The target is a bacterial protein related to ABC transporters, possibly a single domain of it. The site is a largely hydrophobic surface of helices and loops, with a few charged residues among them.

Target sequence: MLRVEGLWFAYPRREPTLRDISLHARAGESLCLLGPNGTGKTTLLRCILGVSPPMRGSVRLAGKDLRRLGARDRGHLVAYVPQAGETPFAFQVRDLVLMGRIPYLGCGRSPTREDHRAVESALDELGIRPLANRRFNELSGGERQLTLLARALAQDARVLVLDEPTANLDYGNQIKVLRAVRSLSGRGYTVVMSSHFPNHAFLASSRVLLLRDGTLLADGPPEEVVTGERLTDLYQASVRVVAASERGQEDKEIRVCVPVLG

Starting nanobody: QVQLQESGGGLVQAGGSLRLSCAASGSISSFDVTGWYRQAPGKQRELVAHSILGSNLYYADSVKGRFTISRDNAKNTVYLQMNSLKPEDTAVYYCNAMKYRPFGGFEEYWGQGTQVTVSS

Predicted complex (target, then binder):
Amino acid sequence: MLRVEGLWFAYPRREPTLRDISLHARAGESLCLLGPNGTGKTTLLRCILGVSPPMRGSVRLAGKDLRRLGARDRGHLVAYVPQAGETPFAFQVRDLVLMGRIPYLGCGRSPTREDHRAVESALDELGIRPLANRRFNELSGGERQLTLLARALAQDARVLVLDEPTANLDYGNQIKVLRAVRSLSGRGYTVVMSSHFPNHAFLASSRVLLLRDGTLLADGPPEEVVTGERLTDLYQASVRVVAASERGQEDKEIRVCVPVLG
Amino acid sequence: QVQLQESGGGLVQAGGSLRLSCAASGSISSFDVTGWYRQAPGKQRELVAHSILGSNLYYADSVKGRFTISRDNAKNTVYLQMNSLKPEDTAVYYCNAMKYRPFGGFEEYWGQGTQVTVSS
């Protein structure tokens, strides 16, 4: 579904931000791109979206080279969920989600019944149908983020790219967003999510890619990739990964990243 | 770069009408949202009306039934027809246009504003 091969990127007159990145995602996989801020996560996502042309290498979406795709064709293959911005749009939620249908609209064409049905379906999938007539600027941060996710769903693309989707959310809203991401992955969407919080790798992904200084240090299942040693080196702070279970459910082991403060 | 310029403001008595125009330097048909905002002295800028994707018209409750947004693509102009004006409609009115880029967010453009003053 997604194939990045030998990717290099630099801003003009700067050292490369990305150095020889290769990765693949099969249909229905959920990838967590994990690393500290400033390691090139957003730059890599922008290359996958076709917004930042690489110096070398290629990106393929569903077997199609990104360089050969116009903006409309890219919109049918990949949808982007940004961090919830601070811009307080006064649009109703329904109208903001409708913007996801733009790849299906010609210049000057009005939305059809099919476009409105896609909006309703996206709102229902995320459980935010009751917010449809609310103004986006009146929503909580979590509700805003779910609205942006609904806009991406209304686009009906094959790949969802999420850039720090839980950033600036309180704990409860982070859980709501992560649940939504897991649900979409389980429905066959290919998901690429960036995060700088190690526990997100265990909660919402089937594969983890560790990024440091523009290179991939590791790629694999969370239980193989996310280790205390790697996290301690990556974040320059002591972290352990422990196995834990709830009382009465000792046969259901989970892994948790724990900072070591002392 | 698109530039927006409002005109048609002025002084009018309560109950009167004005038509505001917003001329665009580029094609207005390429925008996904066109609209009007207003700002009274000491208050925050507020949405008055907008047109989303050419067909979804929206009006603030305070102006419903009195104001009408429209556009003429051939003249690259957006209009706000304001009828039954009240003193509380006194404000600077701003034209706004937006283009949604799925991977880059909204490109947003504002005019300089035109003063509307409604005397009692």
């Amino acid at each position: 579904m997604l194939r990045v091969e030998g990717l290099w990127f630099a801003y003009p007159r700067r050292e490369p931000t990305l150095r020889d990145i290769s990765l693949h995602a099969r249909a229905g996989e959920s990838l967590c791109l994990l690393g500290p801020n400033g390691t090139g996560k957003t730059t890599l996502l922008r290359c996958i979206l076709g917004v930042s042309p690489p110096m070398r290498g290629s990106v393929r979406l569903a077997g199609k080279d990104l360089r050969r795709l116009g903006a409309r064709d890219r919109g049918h293959l990949v949808a982007y969920v940004p961090q919830a911005g601070e811009t307080p749009f006064a649009f109703q939620v329904r109208d903001l989600v409708l913007m996801g249908r733009i790849p299906y609209l010609g210049c000057g064409r009005s939305p059809t019944r099919e476009d409105h049905r896609a909006v309703e379906s996206a709102l229902d999938e995320l459980g935010i149908r009751p917010l449809a007539n609310r103004r986006f600027n009146e929503l909580s941060g979590g509700e805003r983020q779910l609205t942006l996710l609904a806009r991406a769903l209304a686009q009906d693309a094959r790949v969802l790219v999420l850039d720090e989707p839980t950033a600036n959310l309180d704990y409860g809203n982070q859980i709501k967003v992560l649940r939504a991401v897991r649900s979409l992955s389980g429905r066959g969407y290919t998901v690429v999510m960036s995060s700088h919080f190690p526990n997100h790798a265990f909660l919402a992904s089937s594969r983890v890619l560790l990024l440091r200084d523009g290179t991939l240090l590791a790629d694999g299942p969370p239980e193989e990739v996310v280790t205390g040693e790697r996290l301690t080196d990556l974040y320059q702070a002591s972290v352990r990964v422990v196995a834990a279970s709830e009382r009465g459910q000792e046969d259901k082991e989970i892994r948790v990243c724990v900072p070591v403060l002392g | 770069q698109v530039q927006l310029q409002e005109s048609g403001g002025g002084l009018v008595q309560a109950g009167g009408s004005l038509r505001l125009s917003c001329a665009a330097s580029g094609s207005i048909s390429s925008f996904d949202v066109t609209g009007w905002y207003r700002q009274a002295p000491g208050k925050q800028r507020e949405l008055v009306a907008h047109s989303i994707l050419g067909s979804n018209l929206y009006y603030a409750d305070s102006v419903k039934g009195r104001f009408t947004i429209s556009r003429d693509n051939a003249k690259n102009t957006v209009y706000l027809q304001m009828n039954s004006l009240k003193p509380e409609d006194t404000a600077v009115y701003y034209c706004n246009a937006m283009k949604y880029r799925p991977f880059g967010g909204f490109e947003e453009y504002w005019g300089q504003g035109t003063q509307v003053t409604v005397s009692s």

Numbering runs sequentially along each chain, rather than by an antibody scheme. Every structure and outcome here is a model's prediction, not a laboratory measurement. Each step edits the binder and is compared with the baseline, the best design so far.

## Step 1

Gly54Ser changes a CDR2 residue with no steady contact. Phe103Asp replaces a CDR3 ring lying against target Leu49, Val51, Arg74, Val78 and Tyr80. Predicted binding is essentially unchanged, so the baseline stays. Ser54 grazes target Ser110, while Asp103 keeps the Tyr80 contact and forms a salt bridge with target Arg46, perhaps offsetting the lost packing.

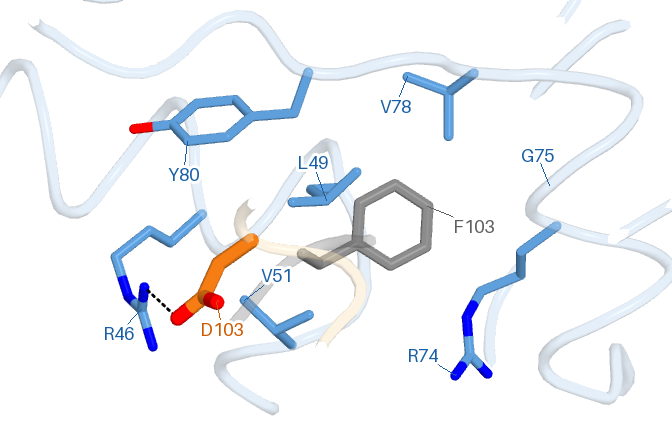
Phe103Asp near Arg46 and Tyr80, with the old side chain gray, the new one orange and target residues blue. The close-ups each come from a single predicted structure, whose polar contacts are dashed; the description keeps to bonds found in a majority of the models.

## Step 2

Tyr58Asp replaces a CDR2 ring resting on target Arg135, and Phe103Val shrinks the same phenylalanine. Predicted affinity rises, and both edits enter the baseline. Asp58 forms a salt bridge with Arg135, plausibly outweighing repulsion from nearby target Asp95. Val103 still reaches target Leu49, Val51 and Tyr80, so the full ring seems dispensable.

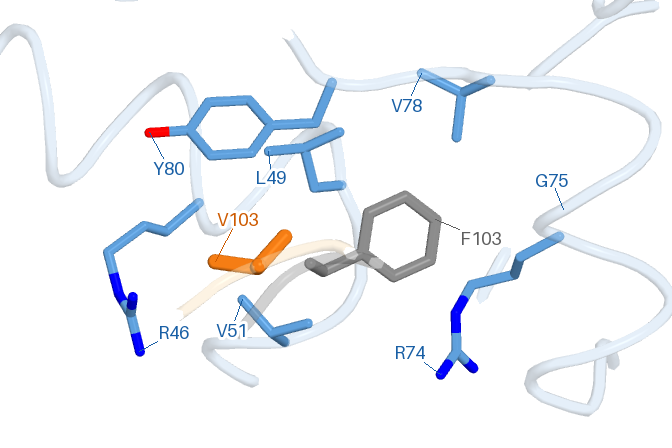
Phe103Val beside target Leu49, Val51 and Tyr80.

## Step 3

Ile52Leu alters a CDR2 contact with target Phe91 and Asp95. Phe106Tyr adds a hydroxyl to a CDR3 ring nestled among target Phe89, Phe91, Leu96 and Met99. The predicted effect is negative. Leu52 trades Phe91 for target Leu98 and Met99, and Tyr106 retains only Phe89. This greasy cluster may accommodate a hydroxyl poorly.

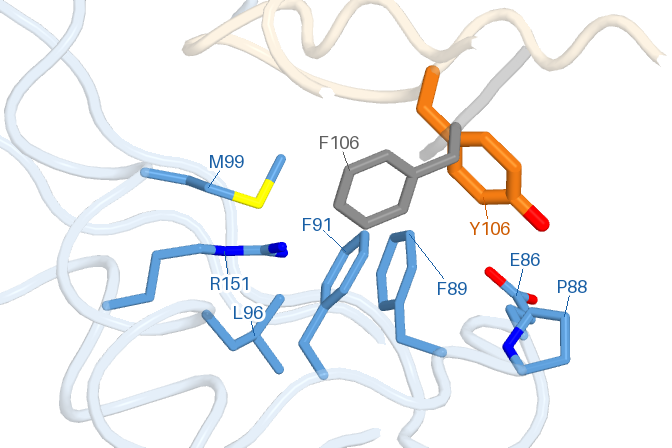
Phe106Tyr among target Phe89, Phe91, Leu96 and Met99.

## Step 4

In CDR2, Leu53Ile reshapes a side chain touching target Leu98, Ile102, Leu105 and Pro111. Tyr59Phe edits a residue whose backbone hydrogen-bonds to target Arg135. Predicted affinity falls. Ile53 exchanges Ile102 for target Met99, and Phe59 only brushes Arg135. Either altered branching or the lost bond could be responsible.

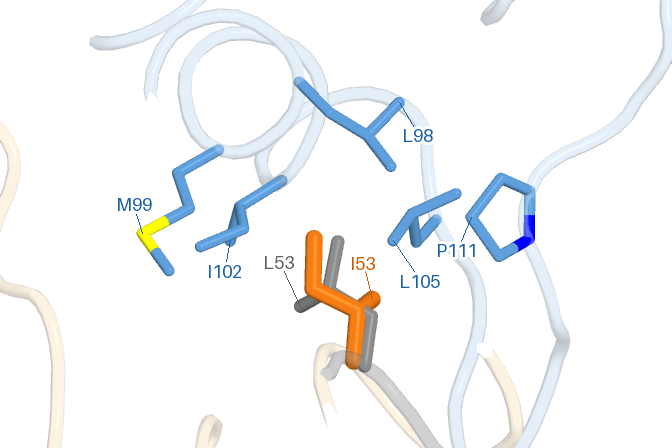
Leu53Ile against target Leu98, Ile102, Leu105 and Pro111.

## Step 5

Asp32Pro changes a CDR1 residue grazing target Ile102. Tyr100Thr removes a CDR3 ring that contacts target Met99, Ile102 and Arg151 and hydrogen-bonds to the arginine. Predicted binding is reduced. Pro32 settles against Ile102, but Thr100 hardly reaches it, probably being too short to replace tyrosine's packing or its bond.

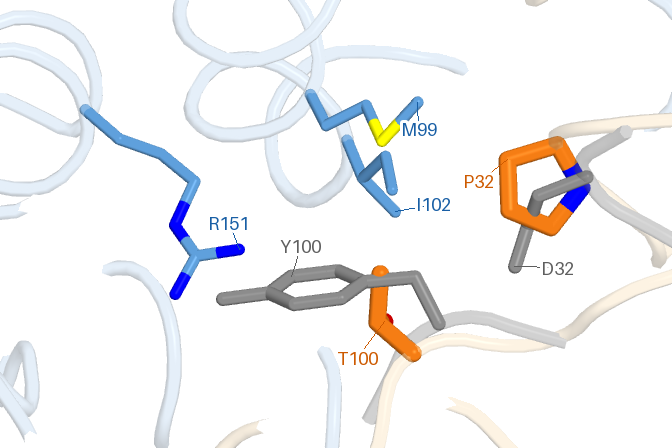
Tyr100Thr and Asp32Pro near target Met99, Ile102 and Arg151.

## Step 6

Asp32Met, Ile52Val and Tyr100Phe revisit residues touching, respectively, target Ile102, Phe91 with Asp95, and the patch around Arg151. Predicted affinity falls sharply. Met32 meets Ile102, but Phe100 keeps only that contact, and both Val52 and the unedited Phe106 lose target Phe91. Several anchors seem to loosen together.

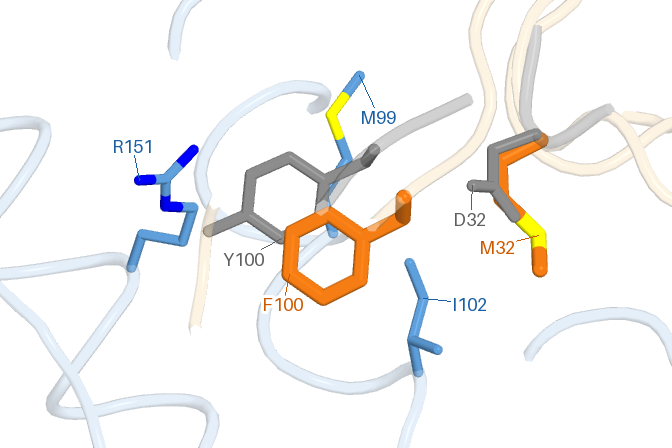
Tyr100Phe and Asp32Met beside target Ile102 and Arg151.

## Step 7

Leu53Ala trims the leucine on the target's Leu98 patch, Ser55Gln lengthens a residue skimming target Ser110 and Pro111, and Asn56Ala removes a hydrogen bond to target Asp95. The predicted effect is negative. Gln55 presses on Ser110 and Pro111, but the alanines contact little. The pose shifts, and binder Val33 and Ile52 leave target Phe91, suggesting that CDR2 helps position the nanobody.

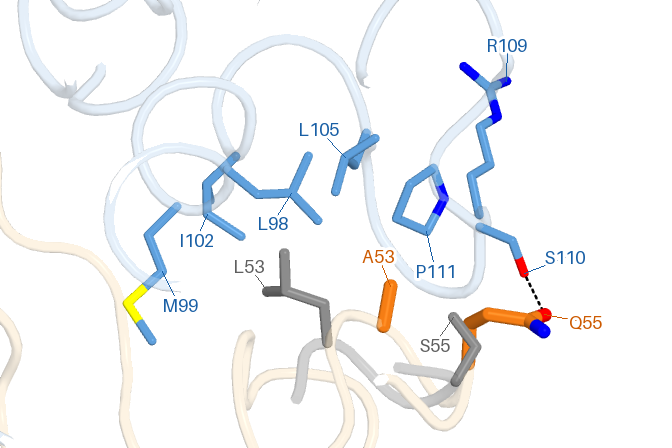
Leu53Ala and Ser55Gln near target Leu98, Ser110 and Pro111.

## Step 8

Ser29Leu changes a CDR1 residue with no steady contact, and Asn56Ile replaces the hydrogen-bond partner of target Asp95. Predicted binding is improved, and both edits are kept. Leu29 stays clear of the target, while Ile56 lightly touches target Asp95, Leu98, Pro111 and His116. Such faint contacts do not clearly explain the gain, though the bond appears expendable.

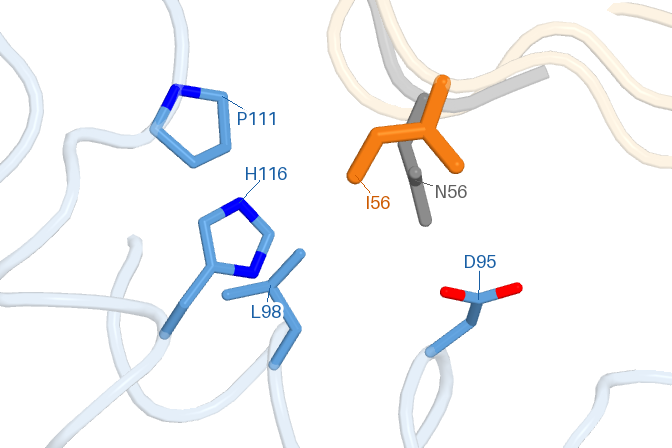
Asn56Ile near target Asp95, Leu98, Pro111 and His116.

## Step 9

Leu53Asn makes a polar residue of the leucine, which now also touches target Met99. Tyr100Phe removes the hydroxyl beside target Arg151. The predicted effect is strongly negative. Asn53 hydrogen-bonds to the backbone of target Arg109 but keeps only Leu105 from its old patch, and Phe100 merely rests on Arg151. One new bond seems poor compensation for so much lost packing.

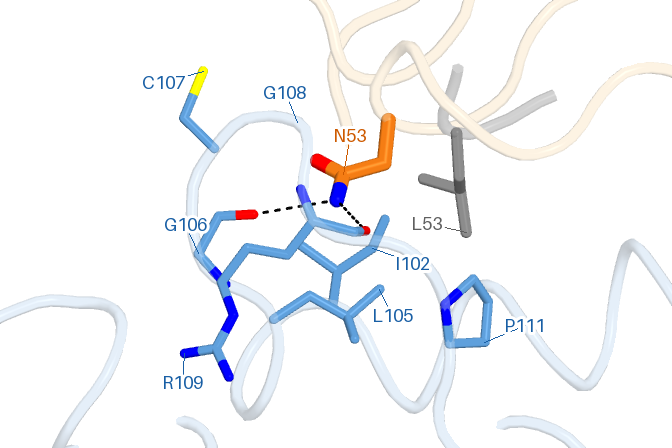
Leu53Asn near target Leu105 and Arg109.

## Step 10

Leu53Tyr puts a ring on that same hydrophobic patch, and Phe106Met takes one from the target's Phe89 and Phe91 cluster. Predicted affinity falls. Tyr53 keeps most of leucine's contacts, but Met106 loses target Phe91 and Leu96. A flexible chain may fill this space less well than phenylalanine.

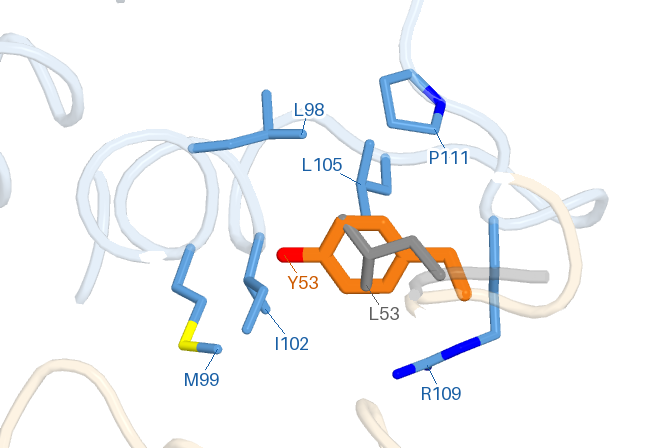
Leu53Tyr against target Leu98, Ile102, Leu105 and Pro111.

## Step 11

Ile56Trp enlarges a light contact near target Asp95, Met98Phe a residue on target Phe89 and Phe91, and Val103Trp one on target Leu49, Val51 and Tyr80. Predicted binding is reduced. Trp56 hydrogen-bonds to Asp95, and Phe98 keeps both partners. Trp103 leaves Val51 and Tyr80 for target Ala71, Arg74 and Gly75, possibly because it is too bulky.

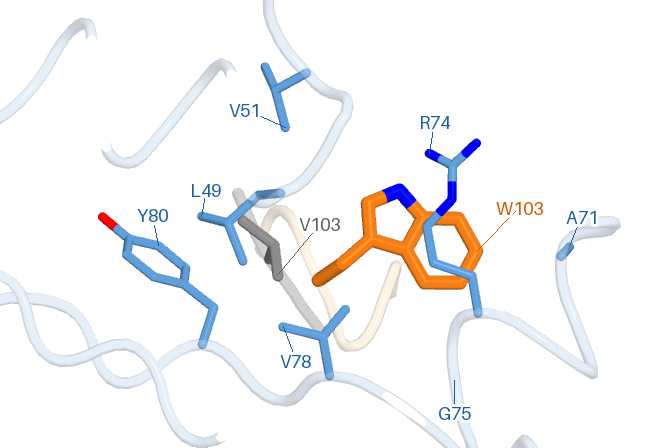
Val103Trp near target Leu49, Arg74 and Tyr80, with the old binder laid onto the new pose.

## Step 12

Met98Asp and Glu108Ile change CDR3 residues touching target Phe89 and, for the methionine, Phe91. Tyr100Trp enlarges the ring bonded to target Arg151. Predicted affinity drops steeply. Asp98 and Ile108 make no steady contact, and Trp100 loses the hydrogen bond and target Met99. A charge facing aromatic rings probably adds to the cost.

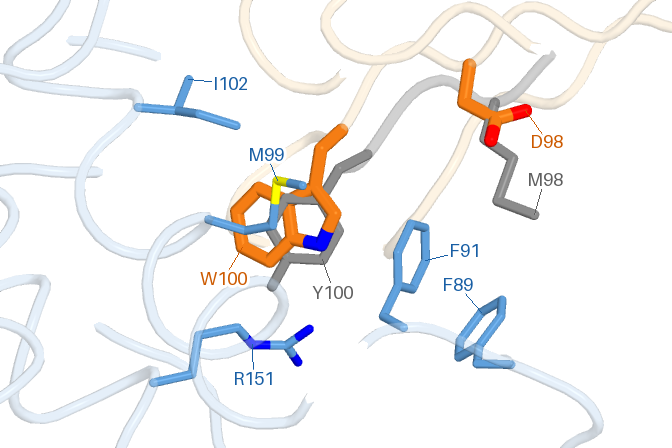
Tyr100Trp and Met98Asp near target Phe89, Phe91 and Arg151.

## Step 13

Leu53Met and Tyr100Phe are conservative edits on the target's Leu98 patch and beside its Arg151. The predicted effect is negative. Both residues keep all their packing partners, and only the hydrogen bond to Arg151 disappears. That points to tyrosine's hydroxyl, although methionine's flexibility could also matter.

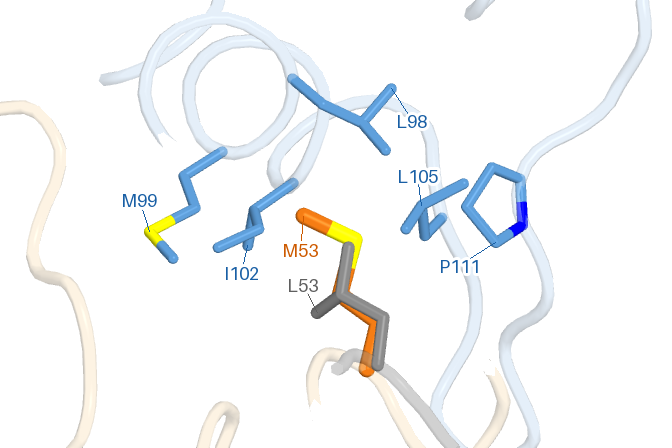
Leu53Met among target Leu98, Met99, Ile102, Leu105 and Pro111.

## Step 14

Leu53Lys brings a charge to the leucine's hydrophobic patch, and Gly105Ala adds a methyl to a CDR3 residue grazing target Glu86. Predicted binding is greatly reduced. Lys53 retains only target Leu105, and Ala105 has no steady contact. Binder Tyr100 loses its hydrogen bond, while Ile52 and Phe106 lose target Phe91. The charge, or a stiffer loop, may unsettle the wider interface.

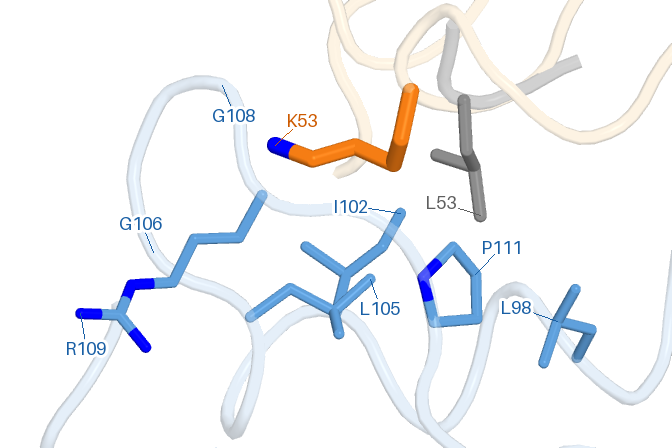
Leu53Lys near target Leu98, Ile102 and Leu105.

## Step 15

Leu53Val shortens the residue spanning target Leu98 to Pro111, and Tyr100Leu removes the ring beside target Arg151. Predicted affinity falls. Val53 reaches only target Leu105 and Pro111, while Leu100 keeps target Met99 and Ile102 but loses Arg151. Hydrophobicity without enough reach appears insufficient.

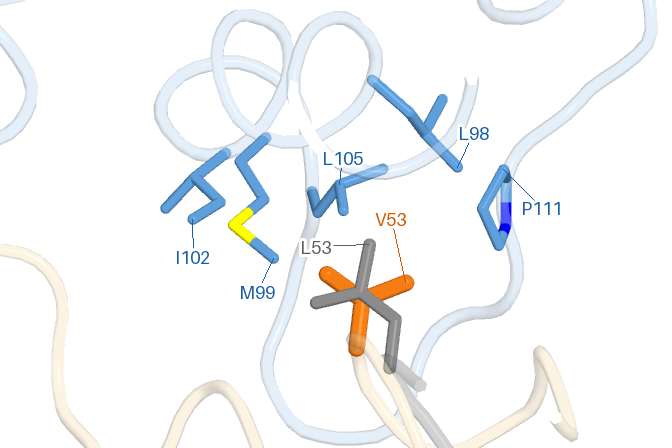
Leu53Val near target Leu98, Leu105 and Pro111.

## Step 16

Thr34Val in CDR1 and Glu107Arg in CDR3 change residues without steady contacts. Val103Asp replaces the valine on target Leu49, Val51 and Tyr80. Predicted binding is improved, and all three edits join the baseline. Val34 and Arg107 remain off the target. As in step 1, Asp103 pairs with target Arg46, binder Pro102 meets target Val51, and the binder's Gly104 backbone bonds to target Arg151. These contacts may help, but they brought no net gain earlier, so the companion edits may matter too.

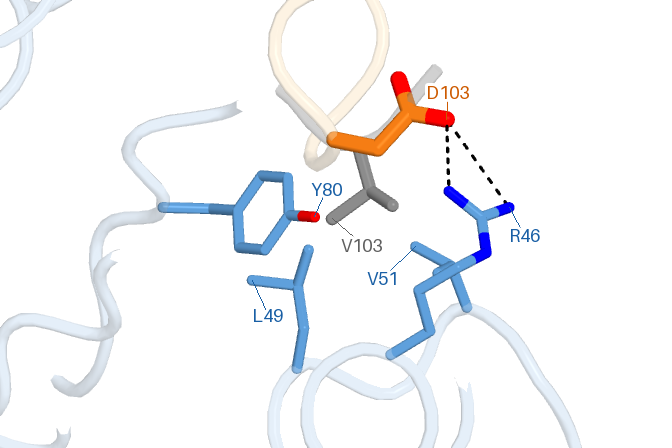
Val103Asp near target Arg46 and Tyr80.

## What the predictions favor

The best design carries Ser29Leu, Thr34Val, Asn56Ile, Tyr58Asp, Phe103Asp and Glu107Arg relative to the start. Its predicted binding is greatly improved, and its interface is modelled with confidence.

Final sequence: QVQLQESGGGLVQAGGSLRLSCAASGSILSFDVVGWYRQAPGKQRELVAHSILGSILDYADSVKGRFTISRDNAKNTVYLQMNSLKPEDTAVYYCNAMKYRPDGGFREYWGQGTQVTVSS

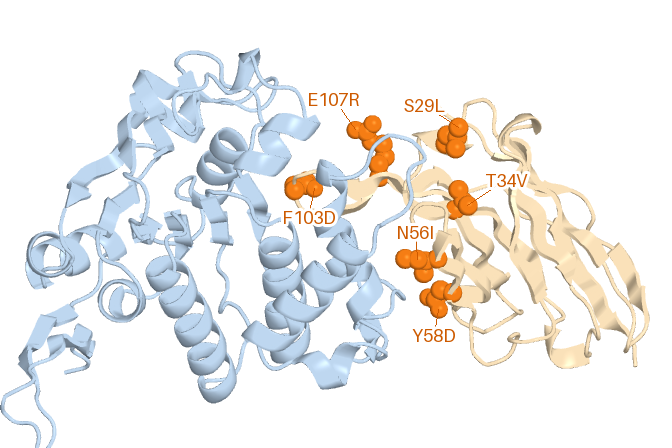
The final complex, with the target pale blue, the binder pale orange and side chains that differ from the start as orange spheres.

Because edits always came in groups, these preferences are inferences. The predictions favor a closely fitted hydrophobic core: binder Leu53 on target Leu98, Ile102, Leu105 and Pro111, and binder Phe106 among target Phe89, Phe91, Leu96 and Met99. Binder Val33, His50, Ile52 and Met98 also surround target Phe91. Binder position 100 favors tyrosine, which both packs and hydrogen-bonds to target Arg151.

Around this core, the predictions favor aspartates at binder positions 58 and 103, facing target Arg135 and Arg46. Valine is also tolerated at 103, and position 56 needs no hydrogen bond. They argue against polar or charged residues at 53 and 98, tryptophan at 103, and even conservative replacements of Leu53, Tyr100 or Phe106.